The target was a bacterial NIPSNAP family protein.

Target sequence: MVSAQVVEIRSYNLKPGTRDRFHQLFQTEALPLLRRWKVEVVGYGPSLHDRDSYYLMRAFPSLQERERIEDAFYASDEWRQGPREAILACIESYTTVVVRSDEATLRASSPSDLATLTELNQDYLRSVALTARCSTAPRS

Starting nanobody, numbered sequentially along its chain: QLQLVESGGGLVQAGGSMRLSCAASGTAYYELDGWHRQAPGKQRELVAKIFVNTTTYDDSVKGRFTISRDNTKNTVYLQMNSLKVEDTAVYYCAAARDPGSPFKYWGQGTQVTVSS

Here is the predicted structure of the unmutated complex.
């Protein structure tokens, strides 16, 4: 089985009062399009710690494939004439990081190590997303 | 590929106003637009950027310059008011995939000269 090599973590800072609308648009419009374009969505949803943050995690075979697939999808008519304008209207800013998804598997030596590294990797990804959101440009 | 073409530069007296335009053509993923400038002997610096409706300005131009985007024309503008001699530079429009990415696409630049 070929597993994904990288995971993109995106942290959205949404305009006040728009997160429920963003979530609805994402679930009903963006997510079906992403899946039709064979983009693996690993996770998405509201942040637990505030009212305006939202995360999206997507898996790709490589950085090169991520760039190719995203360039094609976001340039497409289905996206640009579909939900793009409504979704972007909810967003104030966002930050993106891309991390190695299978590092835990490559370094693990036992099933318990795999479970532990998976948990640590999830905690790290959450921490990076929070840090990146805090370091994004303030309002000007 | 995305092609960016600036227009609107030229000579203007201090205190005057000028509007730069940047027309984009081609097929690419980009959502962040910016204006940079480079004065003689200086490093290129970010002047303004826009993502959707969120704008950011360098402190030296805040309150005098306004960046805006017309999505129907696929064009980004820089309205420059209360121009100063120190605003003299070559102005470049630029585009990036998103706010977390470096600017990848660049125009050729347009000269703005502010005379006293």
């Amino acid at each position: 089985m070929v597993s994904a090599q990288v995971v993109e973590i995106r942290s959205y800072n949404l305009k006040p009062g728009t997160r429920d609308r963003f979530h609805q648009l994402f679930q009903t419009e963006a997510l079906p399009l992403l899946r039709r374009w064979k983009v693996e969505v690993v996770g998405y949803g509201p942040s637990l710690h505030d009212r305006d943050s939202y995360y999206l995690m997507r898996a790709f075979p490589s950085l090169q494939e991520r760039e190719r697939i995203e360039d094609a999808f976001y340039a497409s008519d289905e996206w640009r004439q579909g939900p793009r304008e409504a979704i972007l209207a909810c967003i104030e800013s966002y930050t993106t990081v891309v991390v190695r998804s299978d590092e835990a598997t490559l370094r693990a030596s036992s099933p318990s190590d795999l479970a532990t590294l998976t948990e640590l990797n999830q905690d790290y990804l959450r921490s990076v997303a929070l840090t990146a959101r805090c370091s994004t440009a303030p309002r000007s | 590929q995305l092609q960016l073409v600036e227009s609107g530069g030229g000579l203007v007296q201090a205190g005057g106003s000028m509007r730069l335009s940047c027309a984009a053509s081609g097929t690419a993923y980009y959502e962040l637009d910016g204006w940079h400038r480079q004065a003689p002997g200086k490093q290129r610096e970010l002047v303004a950027k826009i993502f959707v409706n969120t704008t950011t300005y360098d402190d030296s131009v805040k309150g005098r310059f306004t960046i805006s985007r017309d999505n129907t024309k696929n064009t980004v503008y820089l309205q420059m008011n209360s121009l100063k001699v120190e605003d003299t530079a070559v102005y470049y429009c630029a585009a990036a995939r998103d706010p977390g990415s470096p600017f990848k696409y660049w125009g050729q630049g347009t000269q703005v000269t502010v005379s006293s």

All structures and binding outcomes here were predicted by computation, and none was measured.

## Candidate 1: position 57

Binding-wise, the p.Tyr57Thr variant was predicted to be essentially unchanged. Neither tyrosine nor threonine at this CDR2 position kept a regular contact with the target, which probably explains why the aromatic ring was dispensable. The starting nanobody remained the baseline, the design on which the next candidate was built and against which it was judged.

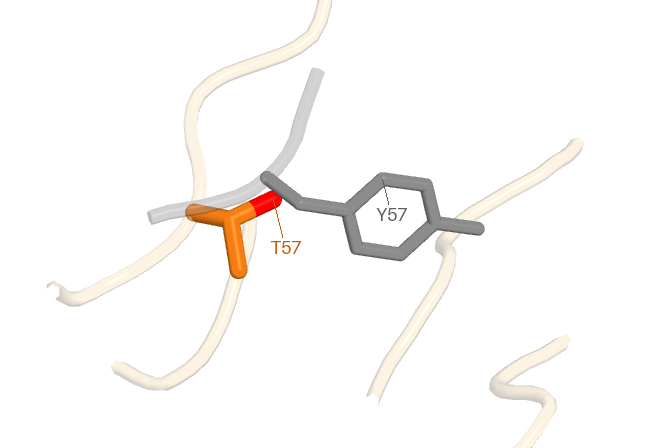
The p.Tyr57Thr site, with no target residue near enough to draw (close-ups show old side chains in gray, new ones in orange and target residues in blue). The close-ups each come from a single predicted structure, whose polar contacts are dashed; the text follows the consensus of the predictions, so the two can differ.

## Candidate 2: positions 28, 56 and 97

In the p.Ala28Tyr + p.Thr56Leu + p.Arg97Ile variant, predicted recognition of the target was poorer than in the baseline. Ala28 in CDR1 had grazed target Ala75 and Arg80, Thr56 in CDR2 had no lasting partner, and Arg97 in CDR3 had formed salt bridges with target Glu70 and Asp71. The variant could not be placed reliably on the target. Removing a positive charge from an acidic patch was a plausible cause, but no mutation could be blamed individually.

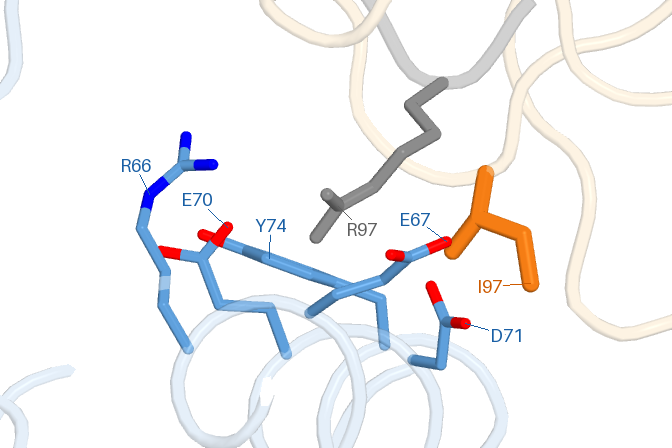
The p.Arg97Ile mutation beside target Arg66, Glu67, Glu70, Asp71 and Tyr74.

## Candidate 3: position 31

Adding p.Glu31Asp to the binder was expected to make binding tighter. In CDR1, Glu31 had formed salt bridges with target Arg80 and Arg84, whereas Asp31 paired only with Arg84. Meanwhile, the backbone of binder Ala28 gained a hydrogen bond to target Arg80, and binder Thr27 and Val52 settled against target Ala75 and Ile91, respectively. Binder Asp98 lost its packing against target Tyr94. The shorter acid may have let CDR1 sit more comfortably against the target's helices. This candidate became the baseline.

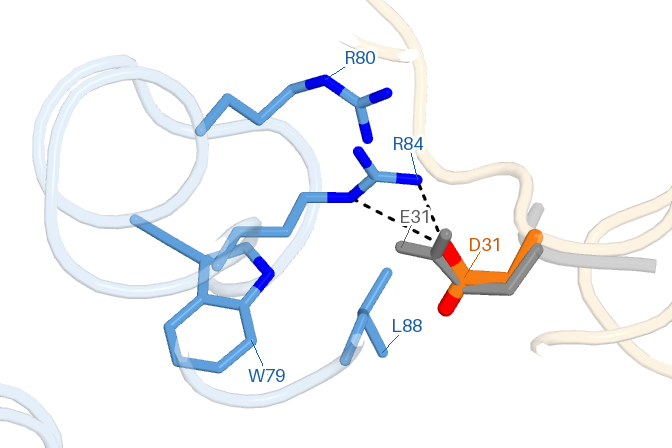
The p.Glu31Asp mutation with target Trp79, Arg80, Arg84 and Leu88.

## Candidate 4: position 28

Modelled binding of the p.Ala28Ser variant was severely impaired. Ala28 had bonded to target Arg80 through its backbone, and with serine no dependable binding arrangement emerged. Serine has the same backbone groups, so that bond alone did not explain the result. Perhaps the added hydroxyl disturbed the loop's shape.

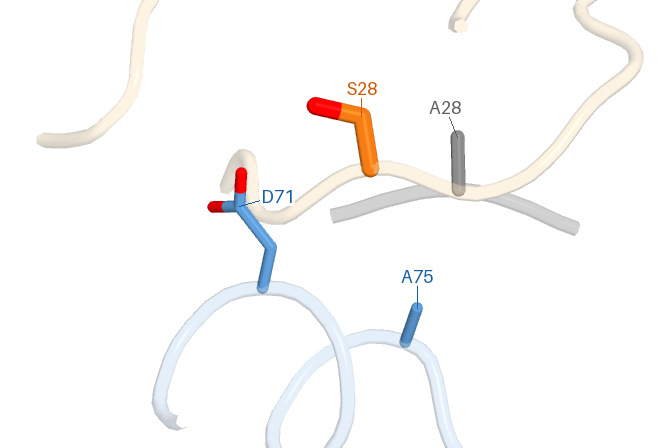
The p.Ala28Ser mutation near target Asp71 and Ala75.

## Candidate 5: position 29

In the p.Tyr29Leu variant, computed recognition of the target was far poorer than in the baseline. Tyr29 in CDR1 had rested against Glu70, Asp71 and Tyr74 on a helical part of the target, while the leucine variant's placement was uncertain. Leucine is hydrophobic but lacks both the flat ring and the hydroxyl, so hydrophobicity alone seemed insufficient here.

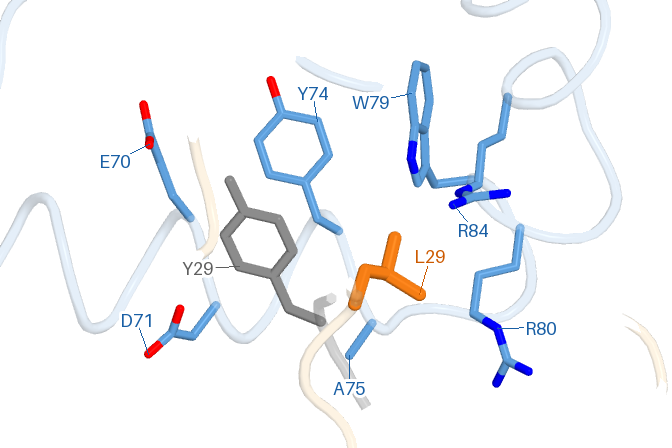
The p.Tyr29Leu mutation among target residues including Glu70, Asp71 and Tyr74.

## Candidate 6: position 53

Introducing p.Asn53Trp was predicted to weaken binding. Asn53 in CDR2 had hydrogen-bonded to the backbone of Ile91 in a target loop. Tryptophan instead leaned on target Lys15, and binder Thr27 lost its packing against target Ala75. The larger surface apparently did not make up for a well-placed polar bond.

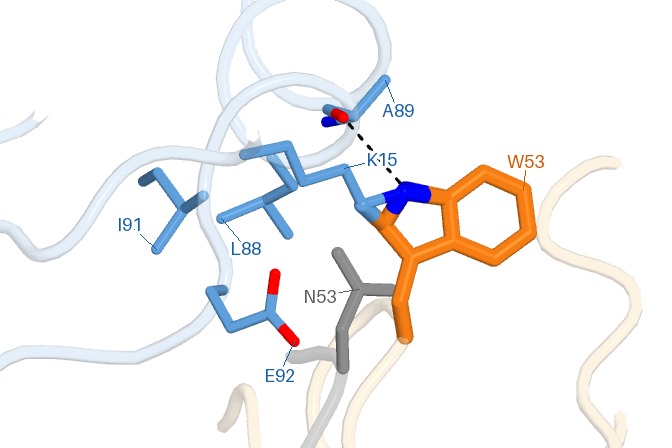
The p.Asn53Trp mutation with target Lys15, Leu88, Ala89, Ile91 and Glu92.

## Candidate 7: positions 28, 33 and 54

Binding-wise, the p.Ala28Ser + p.Asp33Met + p.Thr54Ser variant was predicted to be greatly impaired. In the baseline, the Ala28 backbone bonded to target Arg80, Asp33 in CDR1 had no consistent partner, and Thr54 in CDR2 brushed target Glu92 and Ser93. The new complex was too uncertain for its contacts to be read. Since p.Ala28Ser alone had caused a large drop, it could have accounted for this one.

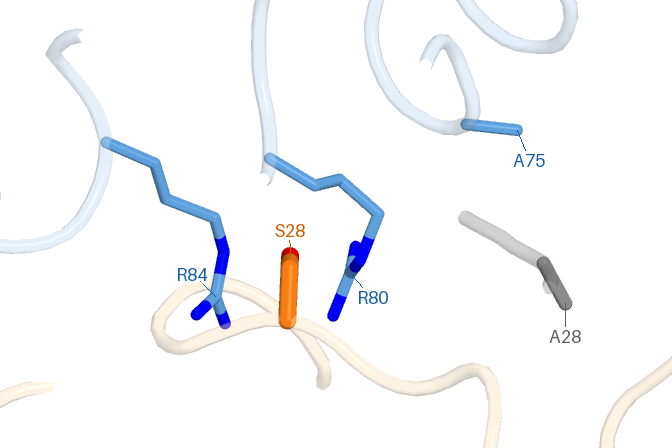
The p.Ala28Ser mutation near target Ala75, Arg80 and Arg84, with the variant overlaid on the baseline's pose.

## Candidate 8: positions 28, 29 and 54

In the p.Ala28Ser + p.Tyr29Asp + p.Thr54Ser variant, modelled recognition fell far below that of the baseline. No trustworthy placement was found. Besides repeating the serines at 28 and 54, this candidate replaced the Tyr29 ring with a carboxylate where the target presented Glu70 and Asp71. Charge repulsion may have added to the harm from Ser28, although the effects were not separated.

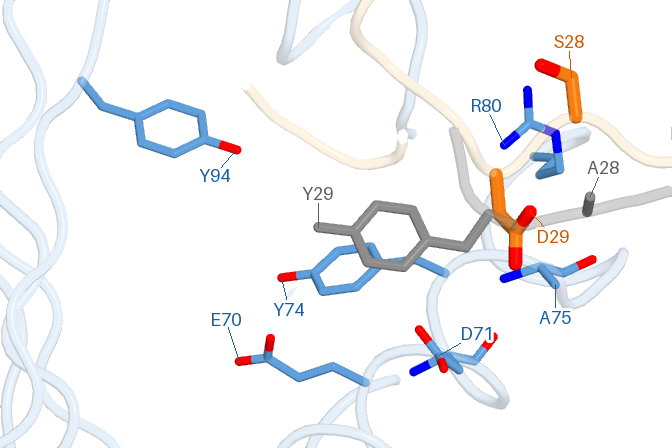
The p.Tyr29Asp and p.Ala28Ser mutations, overlaid on the baseline's pose, near target residues including Glu70, Asp71, Tyr74 and Arg80.

## Candidate 9: position 97

Adding p.Arg97Lys was expected to make little difference to binding. Arg97 had formed salt bridges with target Glu67, Glu70 and Asp71, and lysine kept those to Glu67 and Asp71. Binder Asp98 gained packing against target Tyr94, while contacts from binder Tyr29 to target Glu70, and from binder Val52 and Asn53 to target Ile91, were lost. A positive charge seemed to matter more than which side chain carried it. The baseline kept arginine.

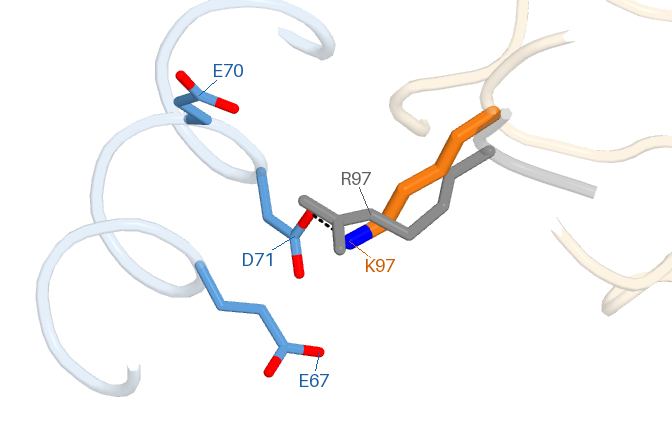
The p.Arg97Lys mutation facing target Glu67, Glu70 and Asp71.

## Candidate 10: position 54

Computed binding of the p.Thr54Gly variant was impaired. Thr54 had only skimmed Glu92 and Ser93 on a target strand. Glycine held no persistent contact, and binder Tyr29 lost its packing against target Glu70. Such light contacts explained the drop poorly, but glycine's flexibility may have loosened CDR2.

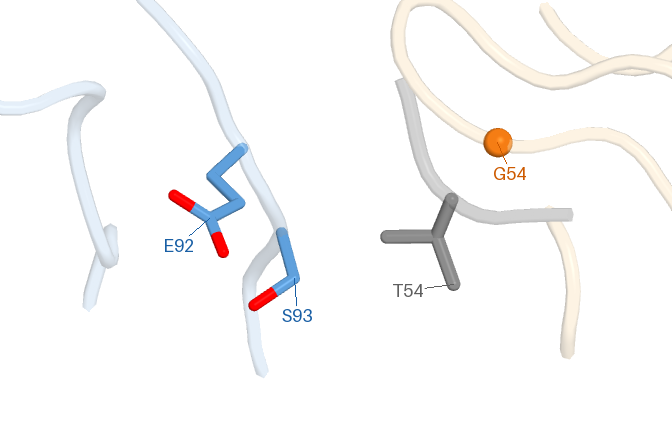
The p.Thr54Gly mutation beside target Glu92 and Ser93.

## Candidate 11: positions 52, 53 and 97

In the p.Val52Ile + p.Asn53His + p.Arg97Asn variant, recognition of the target was predicted to be poorer than in the baseline. Ile52 in CDR2 lay against target Ile91, as valine had. His53 gave up the bond to the Ile91 backbone and instead touched and hydrogen-bonded to target Lys15. Asn97 offered a hydrogen bond to target Asp71 in place of arginine's salt bridges. The lost charge and the lost backbone bond were both reasonable suspects.

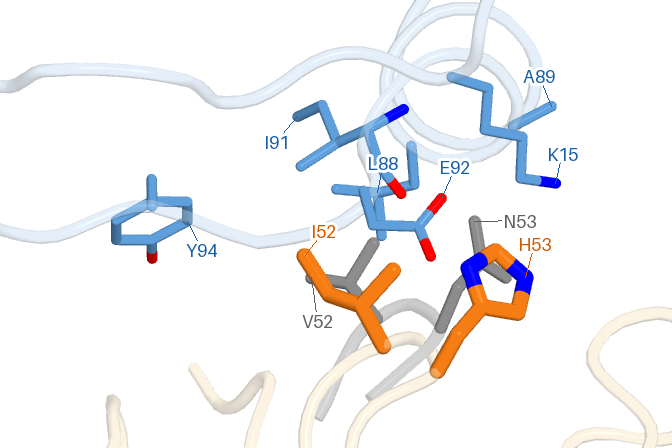
The p.Asn53His and p.Val52Ile mutations with target Lys15, Leu88, Ala89, Ile91, Glu92 and Tyr94.

## Candidate 12: position 100

Adding p.Gly100Gln to the binder was expected to make binding much tighter. Gly100 in CDR3 had no stable contact, whereas glutamine hydrogen-bonded to the backbone of Thr96 on a target strand. Its long, amide-tipped side chain probably supplied a new anchor.

Elsewhere, binder Val52 gained packing against target Tyr94, binder Asn53 bonded to the backbone of target Leu88, and binder Thr27 shifted from target Ala75 to Arg80. Binder Arg69 also no longer sat near the similarly charged target Arg84. This candidate became the baseline, carrying p.Glu31Asp + p.Gly100Gln.

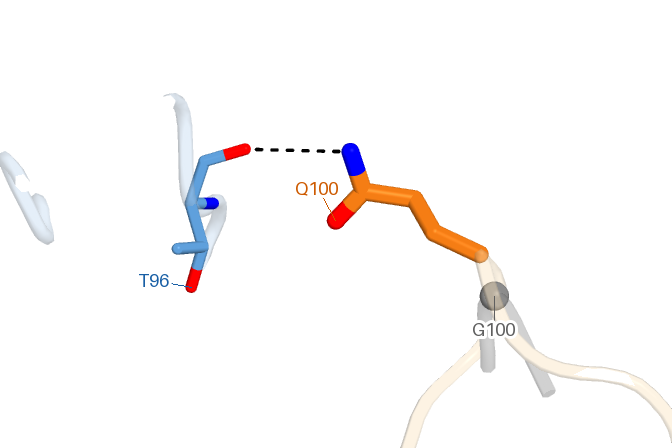
The p.Gly100Gln mutation beside target Thr96.

## Candidate 13: position 98

Binding-wise, the p.Asp98Ile variant was predicted to be badly impaired. Asp98 in CDR3 had made only glancing contact with target Tyr94, yet the isoleucine variant could not be positioned with confidence. That faint contact did not explain so large an effect.

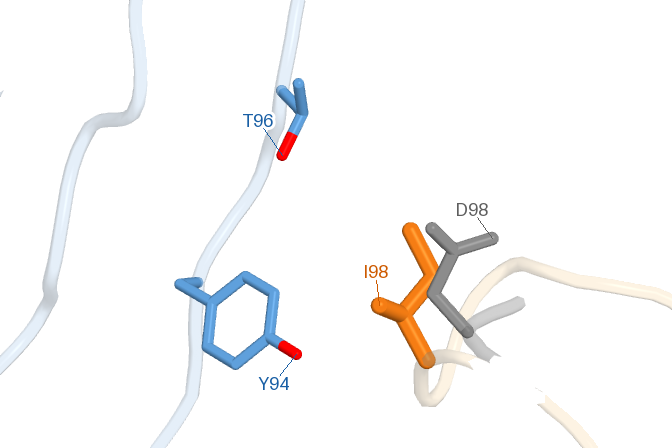
The p.Asp98Ile mutation near target Tyr94 and Thr96.

## Candidate 14: positions 33, 54 and 103

In the p.Asp33Val + p.Thr54Ser + p.Phe103Trp variant, modelled recognition was improved over the baseline. Positions 33 in CDR1 and 103 in CDR3 had no sustained target contact before or after. Ser54 kept the backbone-to-backbone hydrogen bond that Thr54 had by then formed with target Glu92, and traded a further bond to that backbone for packing against the same residue.

Binder Tyr29 gained a hydrogen bond to target Tyr94, and binder Arg97 a salt bridge to target Glu70. Binder Thr27 and Ala28 lost their contacts with target Arg80, and binder Asp31 its salt bridge to target Arg84. No single mutation could be credited, and all three passed into the new baseline.

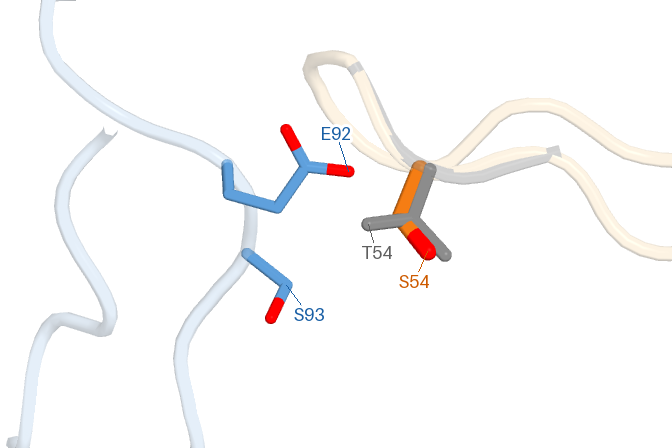
The p.Thr54Ser mutation beside target Glu92 and Ser93.

## Candidate 15: position 98

Adding p.Asp98Ile to this new baseline was predicted to make binding much weaker. Isoleucine, like aspartate, merely grazed target Tyr94, but binder Tyr29 and Ser54 lost their packing against target Glu70 and Glu92, respectively. A large penalty in both backgrounds suggested an indirect role for aspartate, perhaps in shaping CDR3.

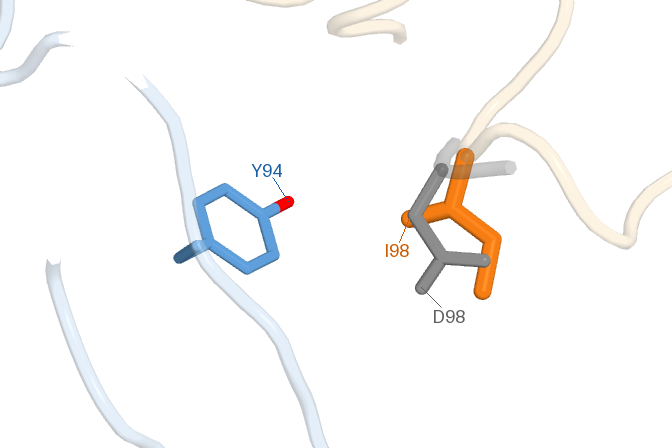
The p.Asp98Ile mutation next to target Tyr94.

## Candidate 16: position 51

Computed binding of the p.Phe51Lys variant was strongly impaired. Phe51 in CDR2 had lain against Ser93 and Tyr94 on a target strand, and the lysine variant yielded no credible complex. Lysine probably sacrificed the ring's packing while bringing in a charge that was costly to bury.

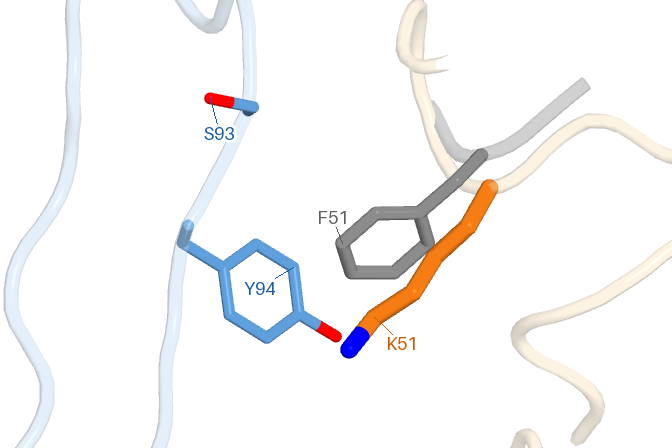
The p.Phe51Lys mutation with target Ser93 and Tyr94.

## What the predictions favored

The best design was candidate 14, carrying p.Glu31Asp + p.Asp33Val + p.Thr54Ser + p.Gly100Gln + p.Phe103Trp. Its predicted binding was far better than that of the starting nanobody, and its interface was modelled with confidence.

Final sequence: QLQLVESGGGLVQAGGSMRLSCAASGTAYYDLVGWHRQAPGKQRELVAKIFVNSTTYDDSVKGRFTISRDNTKNTVYLQMNSLKVEDTAVYYCAAARDPQSPWKYWGQGTQVTVSS

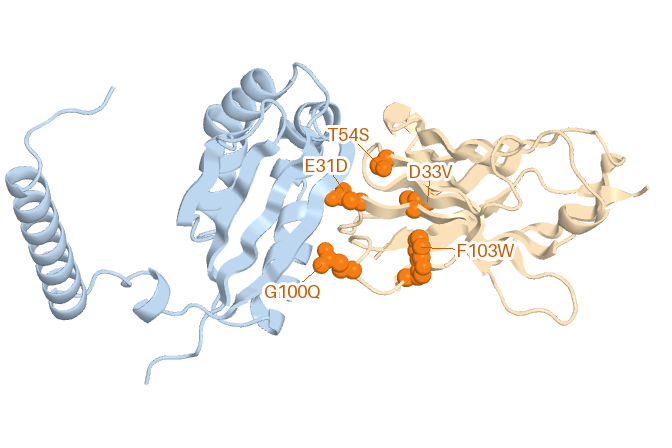
The whole final complex, with the target in pale blue, the binder in pale orange and side chains that differ from the start as orange spheres.

Against the target's helical patch of Glu67, Glu70, Asp71 and Tyr74, the predictions favored tyrosine at binder position 29 and a positive side chain, arginine or lysine, at 97. At 31 they preferred aspartate to glutamate, and in the final design this residue touched and hydrogen-bonded to target Tyr94.

Along target Ile91 to Thr96, the favored design combined hydrophobic packing from binder Phe51 and Val52 with hydrogen bonds to the target's backbone. Those bonds came from asparagine at 53, serine at 54 (where threonine had also served) and glutamine at 100, which brought the largest predicted gain. Binder framework residue Asn71 also bonded to target Glu85, but was never varied.

The predictions argued against serine at 28, leucine at 29, lysine at 51, tryptophan at 53, glycine at 54 and isoleucine at 98. They favored keeping Ala28 and Asp98, even though neither made extensive contact with the target.